# Variants of a minibinder against a bacterial four helix bundle protein

Target, a bacterial four helix bundle protein: MEMRLEELEVYQEAMRIGEVVWGIVAKWDFFAKDTVGKQWVRAADSMAANLSEGFGRFHHKENKQYGYYSRGSLFEAKTWLNKAHHRSLIEKEAFQELSSALDTLGRRLNAYIKSIGPTTVRVKESGPEWDTNDATKAQMTNDQ

Starting minibinder: SDEEDGENLRALAALYNQIADDDGLDARAIRRIFERISRLDLSPDIRRYAREIAGALSRPIVDPDRVLELFYAILDISNDDELAMMANVVRS

Backbone model:
């Protein structure tokens, strides 16, 4: 099934959460913005950015790799959300809503990553005939 | 401090992303990291998950999805001090 990036539900939700985080951080004082805020916004925006980057890739392995990167960004976003809450930078209701949204996104992201295709690299230990195709092994940045 | 916490998170996220890069998986090096983590004074669940990761990385066929699920679970349950202890292992 072909789908445009904009129609991908996991992408839509990642984008929405990024905008919510931005809206919260934008109201903070300079100290909070410059410490927790910039790291939280970077992590939250990276969830969608990594999905977008992977979606443009021709190879399933590259696409799946960016799905994993997006999941890493989700972890970072959850961690900064918890710190913001602990430091009284976020209202209780917003914290609860975002925590729930990130948990739901995590489940959808896991399903999306699985849907990209099987990871077939683990057929057996290395042998002459089963050398995995390395054409897609140009190193990708793991920034983000 | 928030700066130190950010650096610790980046170190751990970088390892997570290295594992996610299927073509760049250095199973022996990453196994040693989790073996060391499993010996830290961390909660029993974290140490158990770290041992499970090390075990998964010792198999002839490595499932990166399983390793990443376990690592995500470690990161999800860790407090700041535990994250810092693990990040120090990753940096060394």
């Amino acid at each position: 099934m072909e789908m445009r990036l904009e129609e991908l539900e996991v992408y839509q939700e990642a984008m929405r959460i990024g905008e919510v985080v931005w809206g919260i951080v934008a109201k903070w004082d300079f100290f909070a913005k410059d410490t927790v805020g910039k790291q939280w916004v970077r992590a939250a925006d990276s969830m969608a950015a990594n999905l977008s980057e992977g979606f443009g890739r021709f190879h399933h392995k590259e696409n799946k790799q960016y799905g994993y990167y997006s999941r890493g960004s989700l972890f970072e976003a959850k961690t900064w959300l918890n710190k913001a809450h602990h430091r009284s930078l976020i209202e209780k209701e917003a914290f609860q809503e975002l925590s729930s949204a990130l948990d739901t996104l995590g489940r959808r992201l896991n399903a999306y990553i699985k849907s990209i295709g099987p990871t077939t690299v683990r057929v057996k230990e290395s042998g002459p005939e089963w050398d995995t195709n390395d054409a897609t092994k140009a190193q990708m940045t793991n920034d983000q | 401090s928030d700066e130190e916490d950010g650096e610790n998170l980046r170190a751990l996220a970088a390892l997570y992303n290295q594992i996610a890069d299927d073509d760049g998986l250095d199973a022996r090096a990453i196994r040693r990291i989790f073996e060391r983590i499993s010996r830290l004074d961390l909660s029993p669940d974290i140490r158990r998950y770290a041992r499970e990761i090390a075990g998964a990385l010792s198999r002839p066929i490595v499932d990166p999805d399983r390793v990443l699920e376990l690592f995500y679970a470690i990161l999800d349950i860790s407090n700041d001090d535990e994250l810092a202890m693990m990040a120090n292992v990753v940096r060394s």

Every structure here was predicted, and every effect on binding was computed from those structures rather than measured.

## L75Q

The change L75Q, in binder helix 4, was predicted to destabilize the complex. Leu75 had rested against the target's Phe75, whereas the glutamine variant could not be placed reliably. A polar amide was probably a poor substitute for a hydrocarbon beside that aromatic ring, and the starting design remained the current lead.

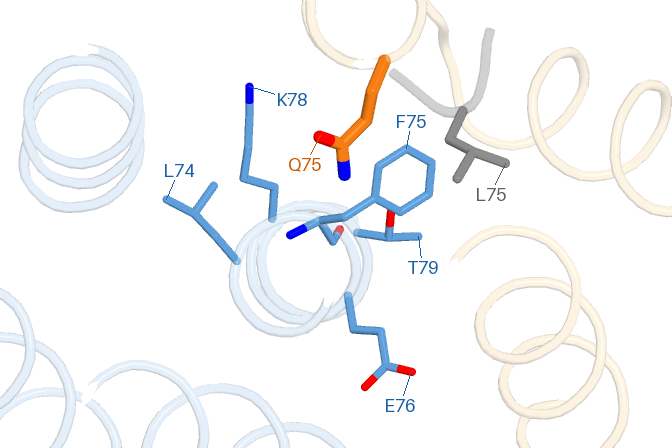
L75Q near target Phe75, Lys78 and Thr79, with the old side chain in gray, the new one in orange and target residues in blue. Only one of the repeated predictions is pictured each time, with dashes for its possible hydrogen bonds; some don't hold up in repeat predictions, and the text doesn't count them.

## L9Y

For L9Y, in binder helix 1, the predicted effect was negative. Leu9 had lain across target Phe75 and Thr79. No trustworthy pose emerged with tyrosine, so one could only infer that its rigid ring fitted this surface less well than a branched aliphatic chain. Leucine was kept.

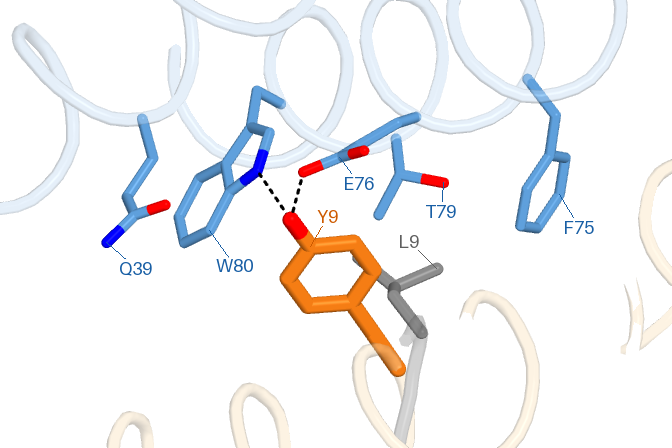
L9Y beside target Phe75, Thr79 and Trp80.

## D76W

Putting tryptophan into binder helix 4 with D76W was predicted to be deleterious, and the change was dropped. Asp76 had only grazed target Lys78, and the variant's binding mode was uncertain. The bulky indole may have been hard to accommodate beside the lysine.

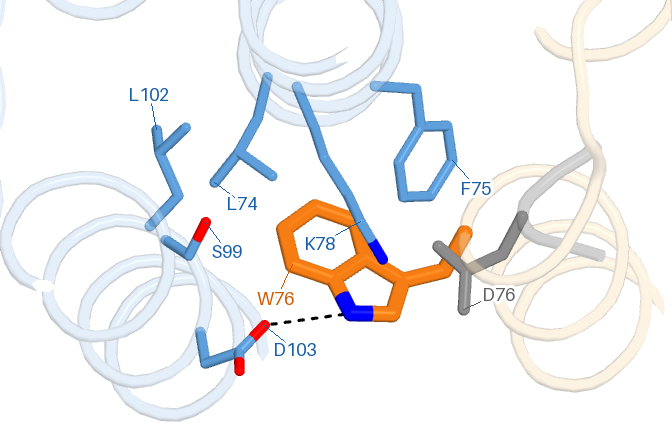
D76W among target Leu74, Phe75, Lys78 and Leu102.

## D76E

At the same position, D76E was predicted to stabilize the complex. Where aspartate had hardly reached target Lys78, glutamate formed a salt bridge with it, and the binder settled into a different pose. The extra methylene plausibly brought the polar end of the side chain within comfortable range. This variant became the current lead.

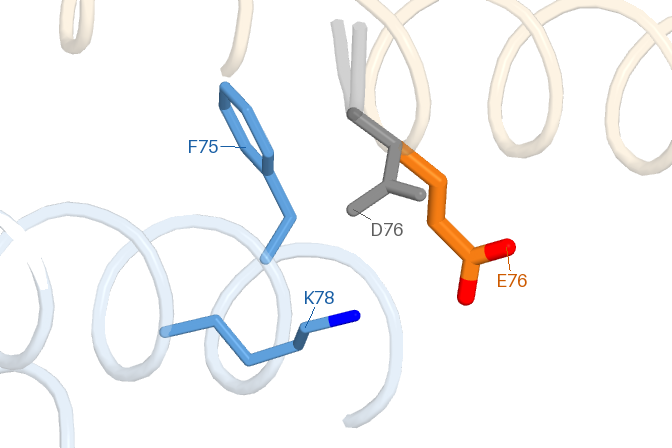
D76E with target Phe75 and Lys78.

## L75N

The predicted effect of L75N was strongly negative. Leucine's contact with target Phe75 gave way to a complex with no dependable pose. Both amides tried at this helix 4 position had now fared badly, suggesting a need for nonpolar surface, and asparagine's low helix propensity may have added to the cost. The binder kept Leu75.

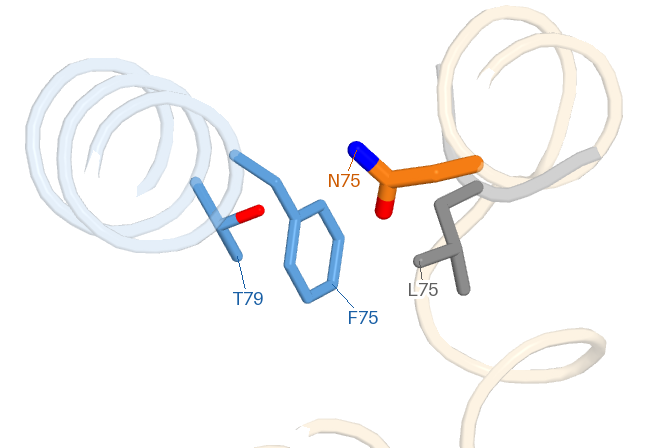
L75N laid onto the earlier design's pose, next to target Phe75 and Thr79.

## G6V, D21H and D22Y

Together, G6V in binder helix 1 and D21H and D22Y in the following loop were predicted to destabilize the complex greatly. In the current lead, Gly6 had brushed target Gln39 and Trp80, Asp21 had brushed target Gln65 and Tyr69, and Asp22 had made a salt bridge with target Lys61.

The variant could not be positioned with confidence and was set aside. All three changes added bulk close to the target, so crowding was a possible cause, but none could be blamed individually.

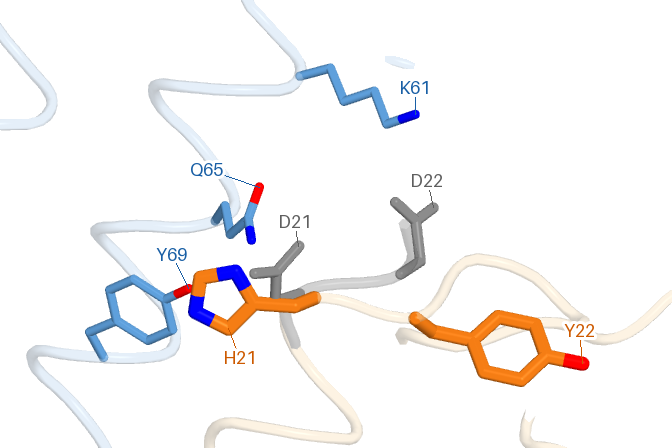
D22Y and D21H superposed on the earlier design's pose, with target Lys61, Gln65 and Tyr69.

## L9P

L9P was predicted to be deleterious. In the current lead, Leu9 touched target Phe75, Thr79 and Trp80, and proline retained only the latter two. The pose moved, separating binder Tyr72 from target Phe75 and breaking the salt bridge between binder Asp80 and target Lys83. Proline is shorter than leucine and lacks a backbone NH, so it probably both reduced packing and distorted helix 1. Leucine stayed.

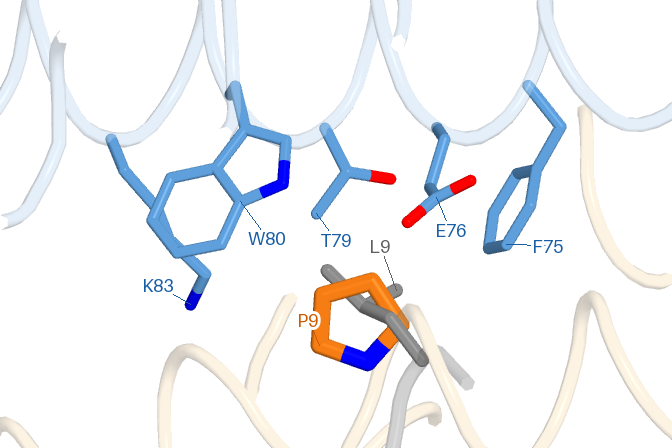
L9P facing target Phe75, Thr79, Trp80 and Lys83.

## D22A, P64V and E69D

The combination of D22A in the binder loop with P64V and E69D in helix 4 was predicted to be highly beneficial. Ala22 gave up the salt bridge to target Lys61 and made only glancing contacts. Pro64 had had no consistent partner, but Val64 nestled against target Thr119 and Val121 and formed a main-chain hydrogen bond with that threonine. Asp69 made a salt bridge with target Arg71, which the longer glutamate had scarcely touched.

As the pose shifted, binder Leu25 met target Val121, binder Ile61 met target Arg122, and binder Pro60 formed a backbone hydrogen bond with target Val123. Replacing Pro64 freed a backbone NH, which may have helped this extended stretch of the target lie along the binder, although the variant did not separate the three contributions. All three changes passed into the current lead.

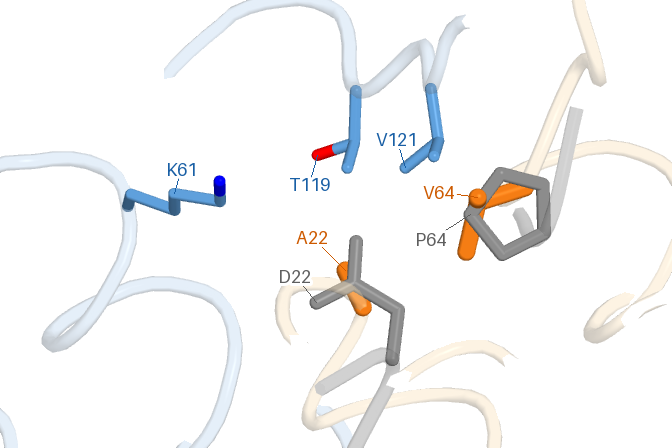
D22A and P64V with target Lys61, Thr119 and Val121.

## L83A

Trimming a side chain in binder helix 5 with L83A had a negative predicted effect. Leu83 had leaned on target Phe75, while alanine held no persistent contact. A methyl group was apparently too short to help cover the ring, and leucine was retained.

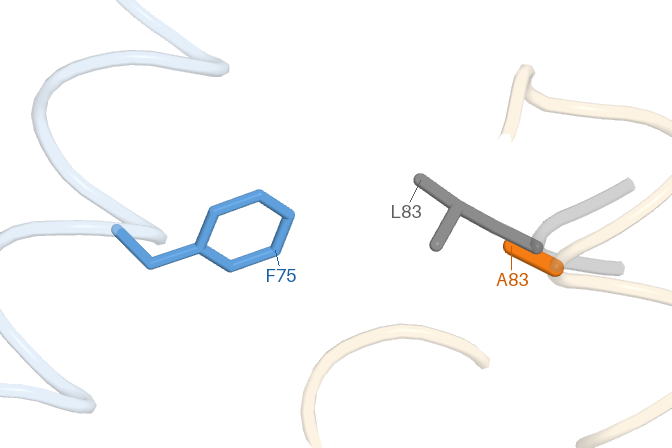
L83A beside target Phe75.

## D69T

D69T, in binder helix 4, was predicted to destabilize the complex severely. The salt bridge to target Arg71 dwindled to a marginal touch, and that arginine also lost its hydrogen bond to the backbone of binder Leu68. Farther away, binder Asp21 and Ile61 stopped packing against target Gln65 and Arg122, respectively. A well-placed carboxylate seemed to anchor this region in a way that neutral threonine could not, so Asp69 stayed.

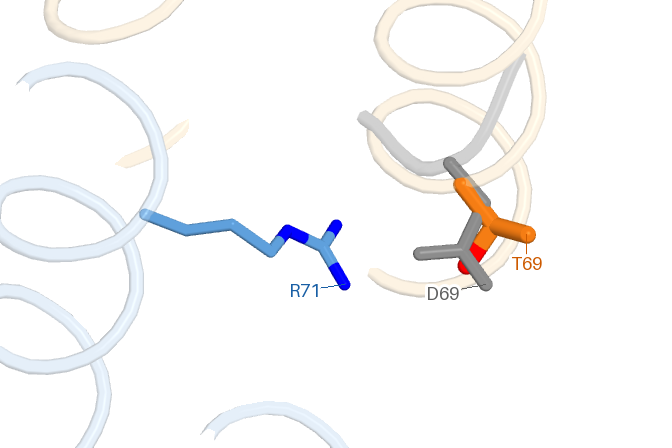
D69T opposite target Arg71.

## D80Q

In binder helix 5, D80Q was predicted to be neutral. Asp80 had paired with target Lys83, whereas glutamine merely skimmed target Thr79. The lysine lost its packing with binder Asp5 but found a new salt bridge with binder Asp2, which may have compensated. The current lead was unchanged.

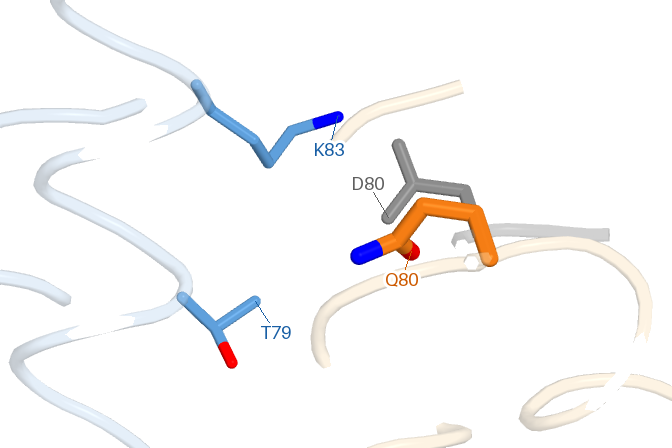
D80Q near target Thr79 and Lys83.

## D21P

The loop change D21P had a negative predicted effect and was not kept. Binder Asp21 had both touched and hydrogen-bonded to target Gln65. Proline preserved the packing and extended it to target Tyr69, but the hydrogen bond disappeared, as did the contact between binder Leu25 and target Val121. Losing the polar interaction or constraining the loop could have outweighed the added surface.

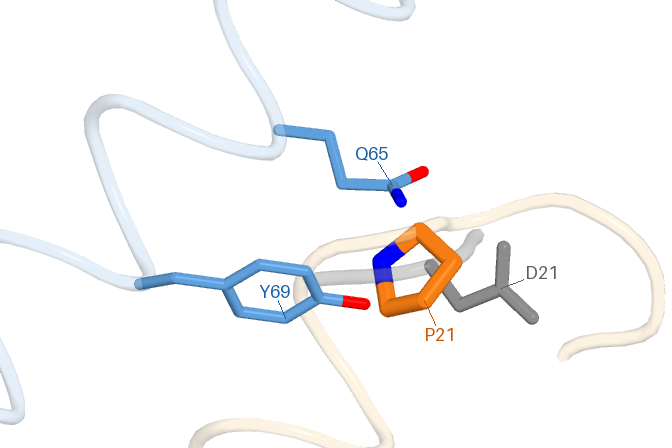
D21P against target Gln65 and Tyr69.

## E76Q

Exchanging acid for amide with E76Q made essentially no difference to predicted binding. The salt bridge to target Lys78 was reduced to light contact with that lysine and target Phe75, and binder Asp21 lost its hydrogen bond to target Gln65. Since glutamine matched glutamate, while aspartate and tryptophan had done less well, a flexible polar chain of this length seemed to matter more than charge. Glu76 remained in the current lead.

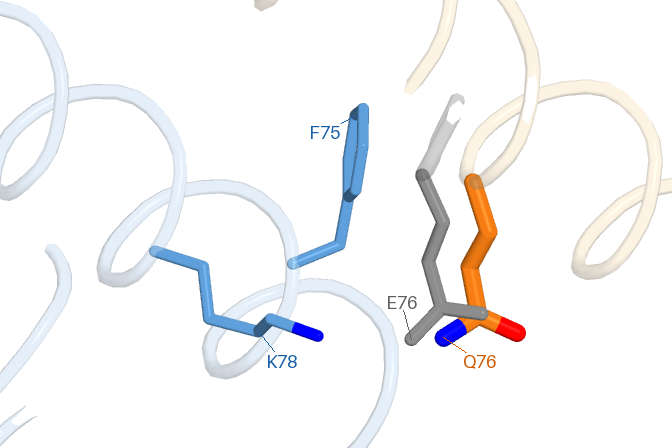
E76Q alongside target Phe75 and Lys78.

## D65T

D65T, in binder helix 4, was predicted to be deleterious. Asp65 had formed a salt bridge with target Lys64 and hydrogen bonds with target Tyr68 and the backbone of target Thr119, against which it also packed. Threonine kept only the bond to the tyrosine. Binder Val64 also lost its packing against target Thr119, and binder Leu25 slid from target Val121 to Val123. A hydroxyl presumably could not link the target's helix and loop as the carboxylate had, and aspartate was retained.

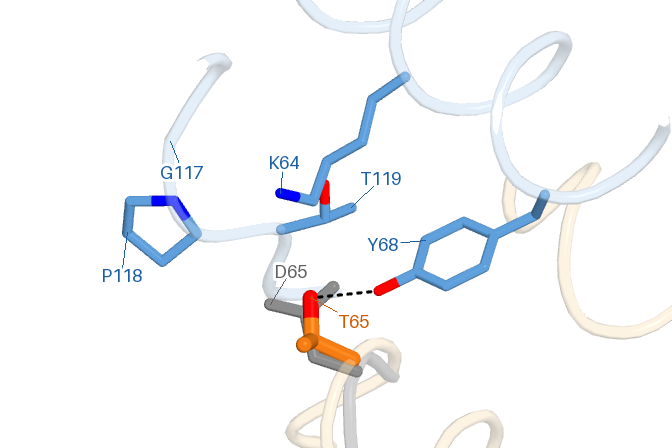
D65T surrounded by target Lys64, Tyr68, Pro118 and Thr119.

## V64S

One residue earlier in the binder, V64S was predicted to destabilize the complex. Serine still hydrogen-bonded to the backbone of target Thr119 but lacked valine's packing against that residue and target Val121. Binder Asp21 let go of target Gln65, and the main-chain bond between binder Pro60 and target Val123 was lost. This suggested that valine offered useful nonpolar bulk beyond simply replacing proline. Val64 stayed.

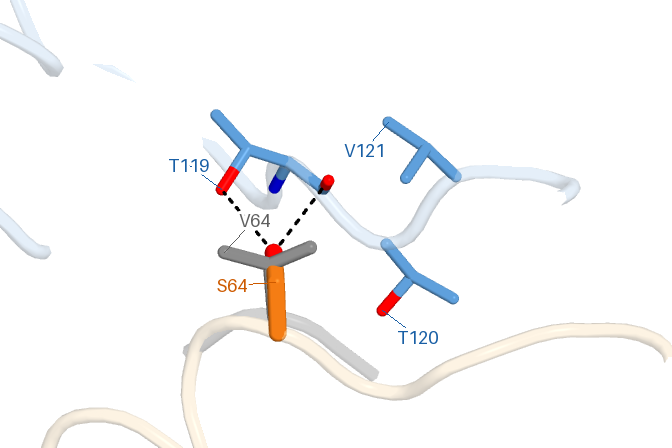
V64S along target Thr119, Thr120 and Val121.

## D5L

For D5L, in binder helix 1, the predicted effect was positive. Aspartate had lain against target Lys83 in a salt bridge, while leucine packed against target Thr79 and Trp80 instead. Elsewhere, target Lys114 gained a contact with binder Asp65 and a salt bridge with binder Asp69, although the backbone of binder Leu68 lost its bond to target Arg71. Enlarging the hydrophobic patch beside binder Leu9 was probably worth more than the original ion pair. The variant became the current lead.

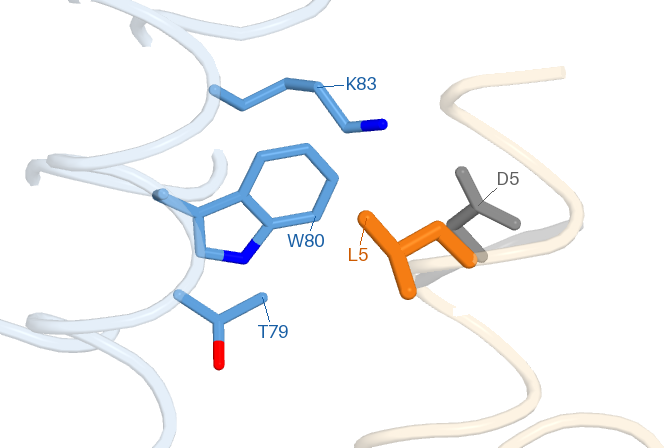
D5L with target Thr79, Trp80 and Lys83.

## A22F, L25F and I61E

A variant combining A22F and L25F in the binder loop with I61E in strand 1 was predicted to be deleterious. Ala22 had made little contact, whereas Phe22 pressed against target Lys61, Lys64, Gln65, Tyr68 and Thr119. Phe25 lost leucine's hold on target Val121. Glu61 kept isoleucine's contacts with target Thr120 and Arg122 and added a salt bridge to the arginine.

Meanwhile, binder Tyr16 lost its hydrogen bond to target Arg71, and binder Asp21 came away from target Gln65. With gains and losses so mixed, the contacts did not clearly explain the result. None of the changes was carried forward.

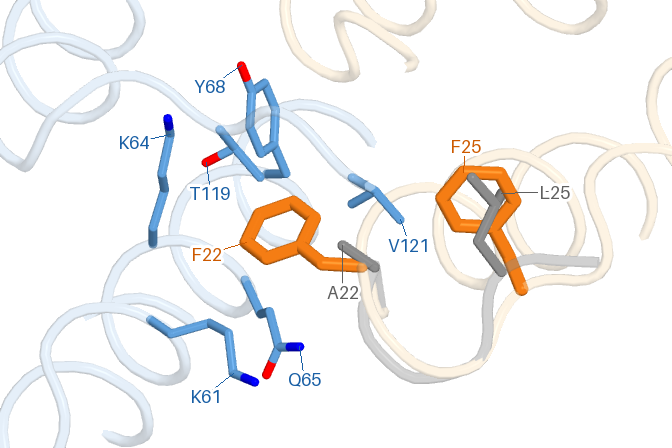
A22F and L25F near target Lys61, Lys64, Gln65, Tyr68, Thr119 and Val121.

## G6E

Adding a side chain to binder helix 1 with G6E had a negative predicted effect. Glutamate packed against target Gln39 and Trp80, which glycine had only just reached. However, binder Asp2 lost contact with target Thr35, and binder Asp65 with target Lys114. Filling this gap may have disturbed how the binder sat, and glycine was kept.

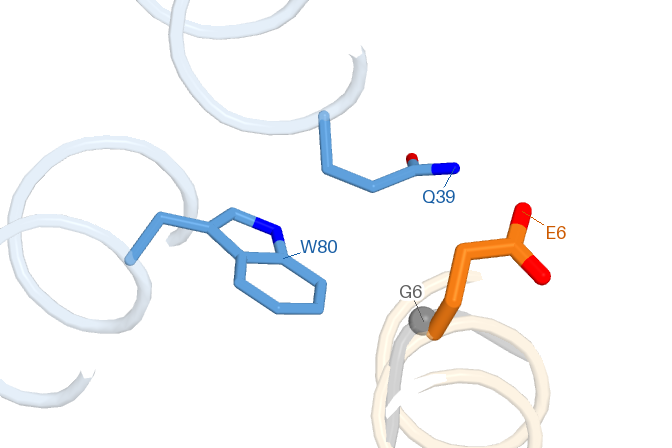
G6E next to target Gln39 and Trp80.

## The design with D5L, D22A, P64V, E69D and D76E

The best design overall carried these five changes. Relative to the start, they were predicted to stabilize the complex greatly, and the interface was modelled with confidence.

Final minibinder: SDEELGENLRALAALYNQIADADGLDARAIRRIFERISRLDLSPDIRRYAREIAGALSRPIVDVDRVLDLFYAILEISNDDELAMMANVVRS

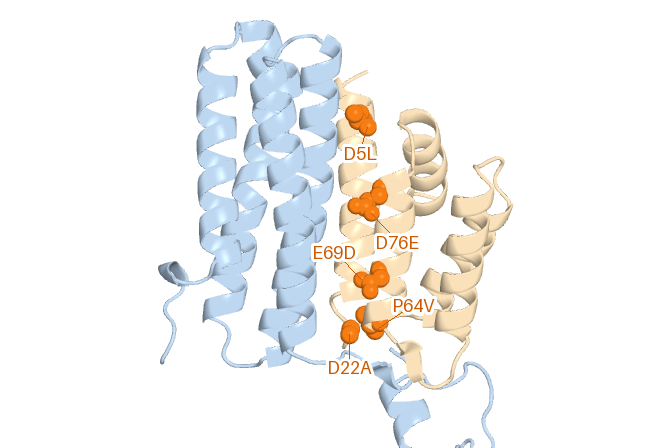
The whole final complex, with the target in pale blue, the binder in pale orange and side chains that differ from the start as orange spheres.

## What this target wants from a binder

The predictions favored aliphatic cover for target Phe75, Thr79 and Trp80, supplied by leucines at binder positions 5, 9, 75 and 83. They also favored a small hydrophobic residue at binder position 64, where valine joined binder Pro60 and Val62 in backbone pairing with the target segment from Thr119 to Val123.

Charge mattered selectively. Aspartate was preferred at binder position 65, facing target Lys64 and Tyr68, and especially at position 69, facing target Arg71 and Lys114. The salt bridges from binder positions 76 and 80 could each be traded for glutamine with little predicted effect, although position 76 appeared to need a long polar side chain.

The predictions argued against amides at binder position 75, tyrosine at 9, proline at 9 or 21, tryptophan at 76, smaller side chains at 64 or 83, and probably added bulk at 6. Extra local contacts were no guarantee of stronger predicted binding, particularly when established contacts elsewhere were lost.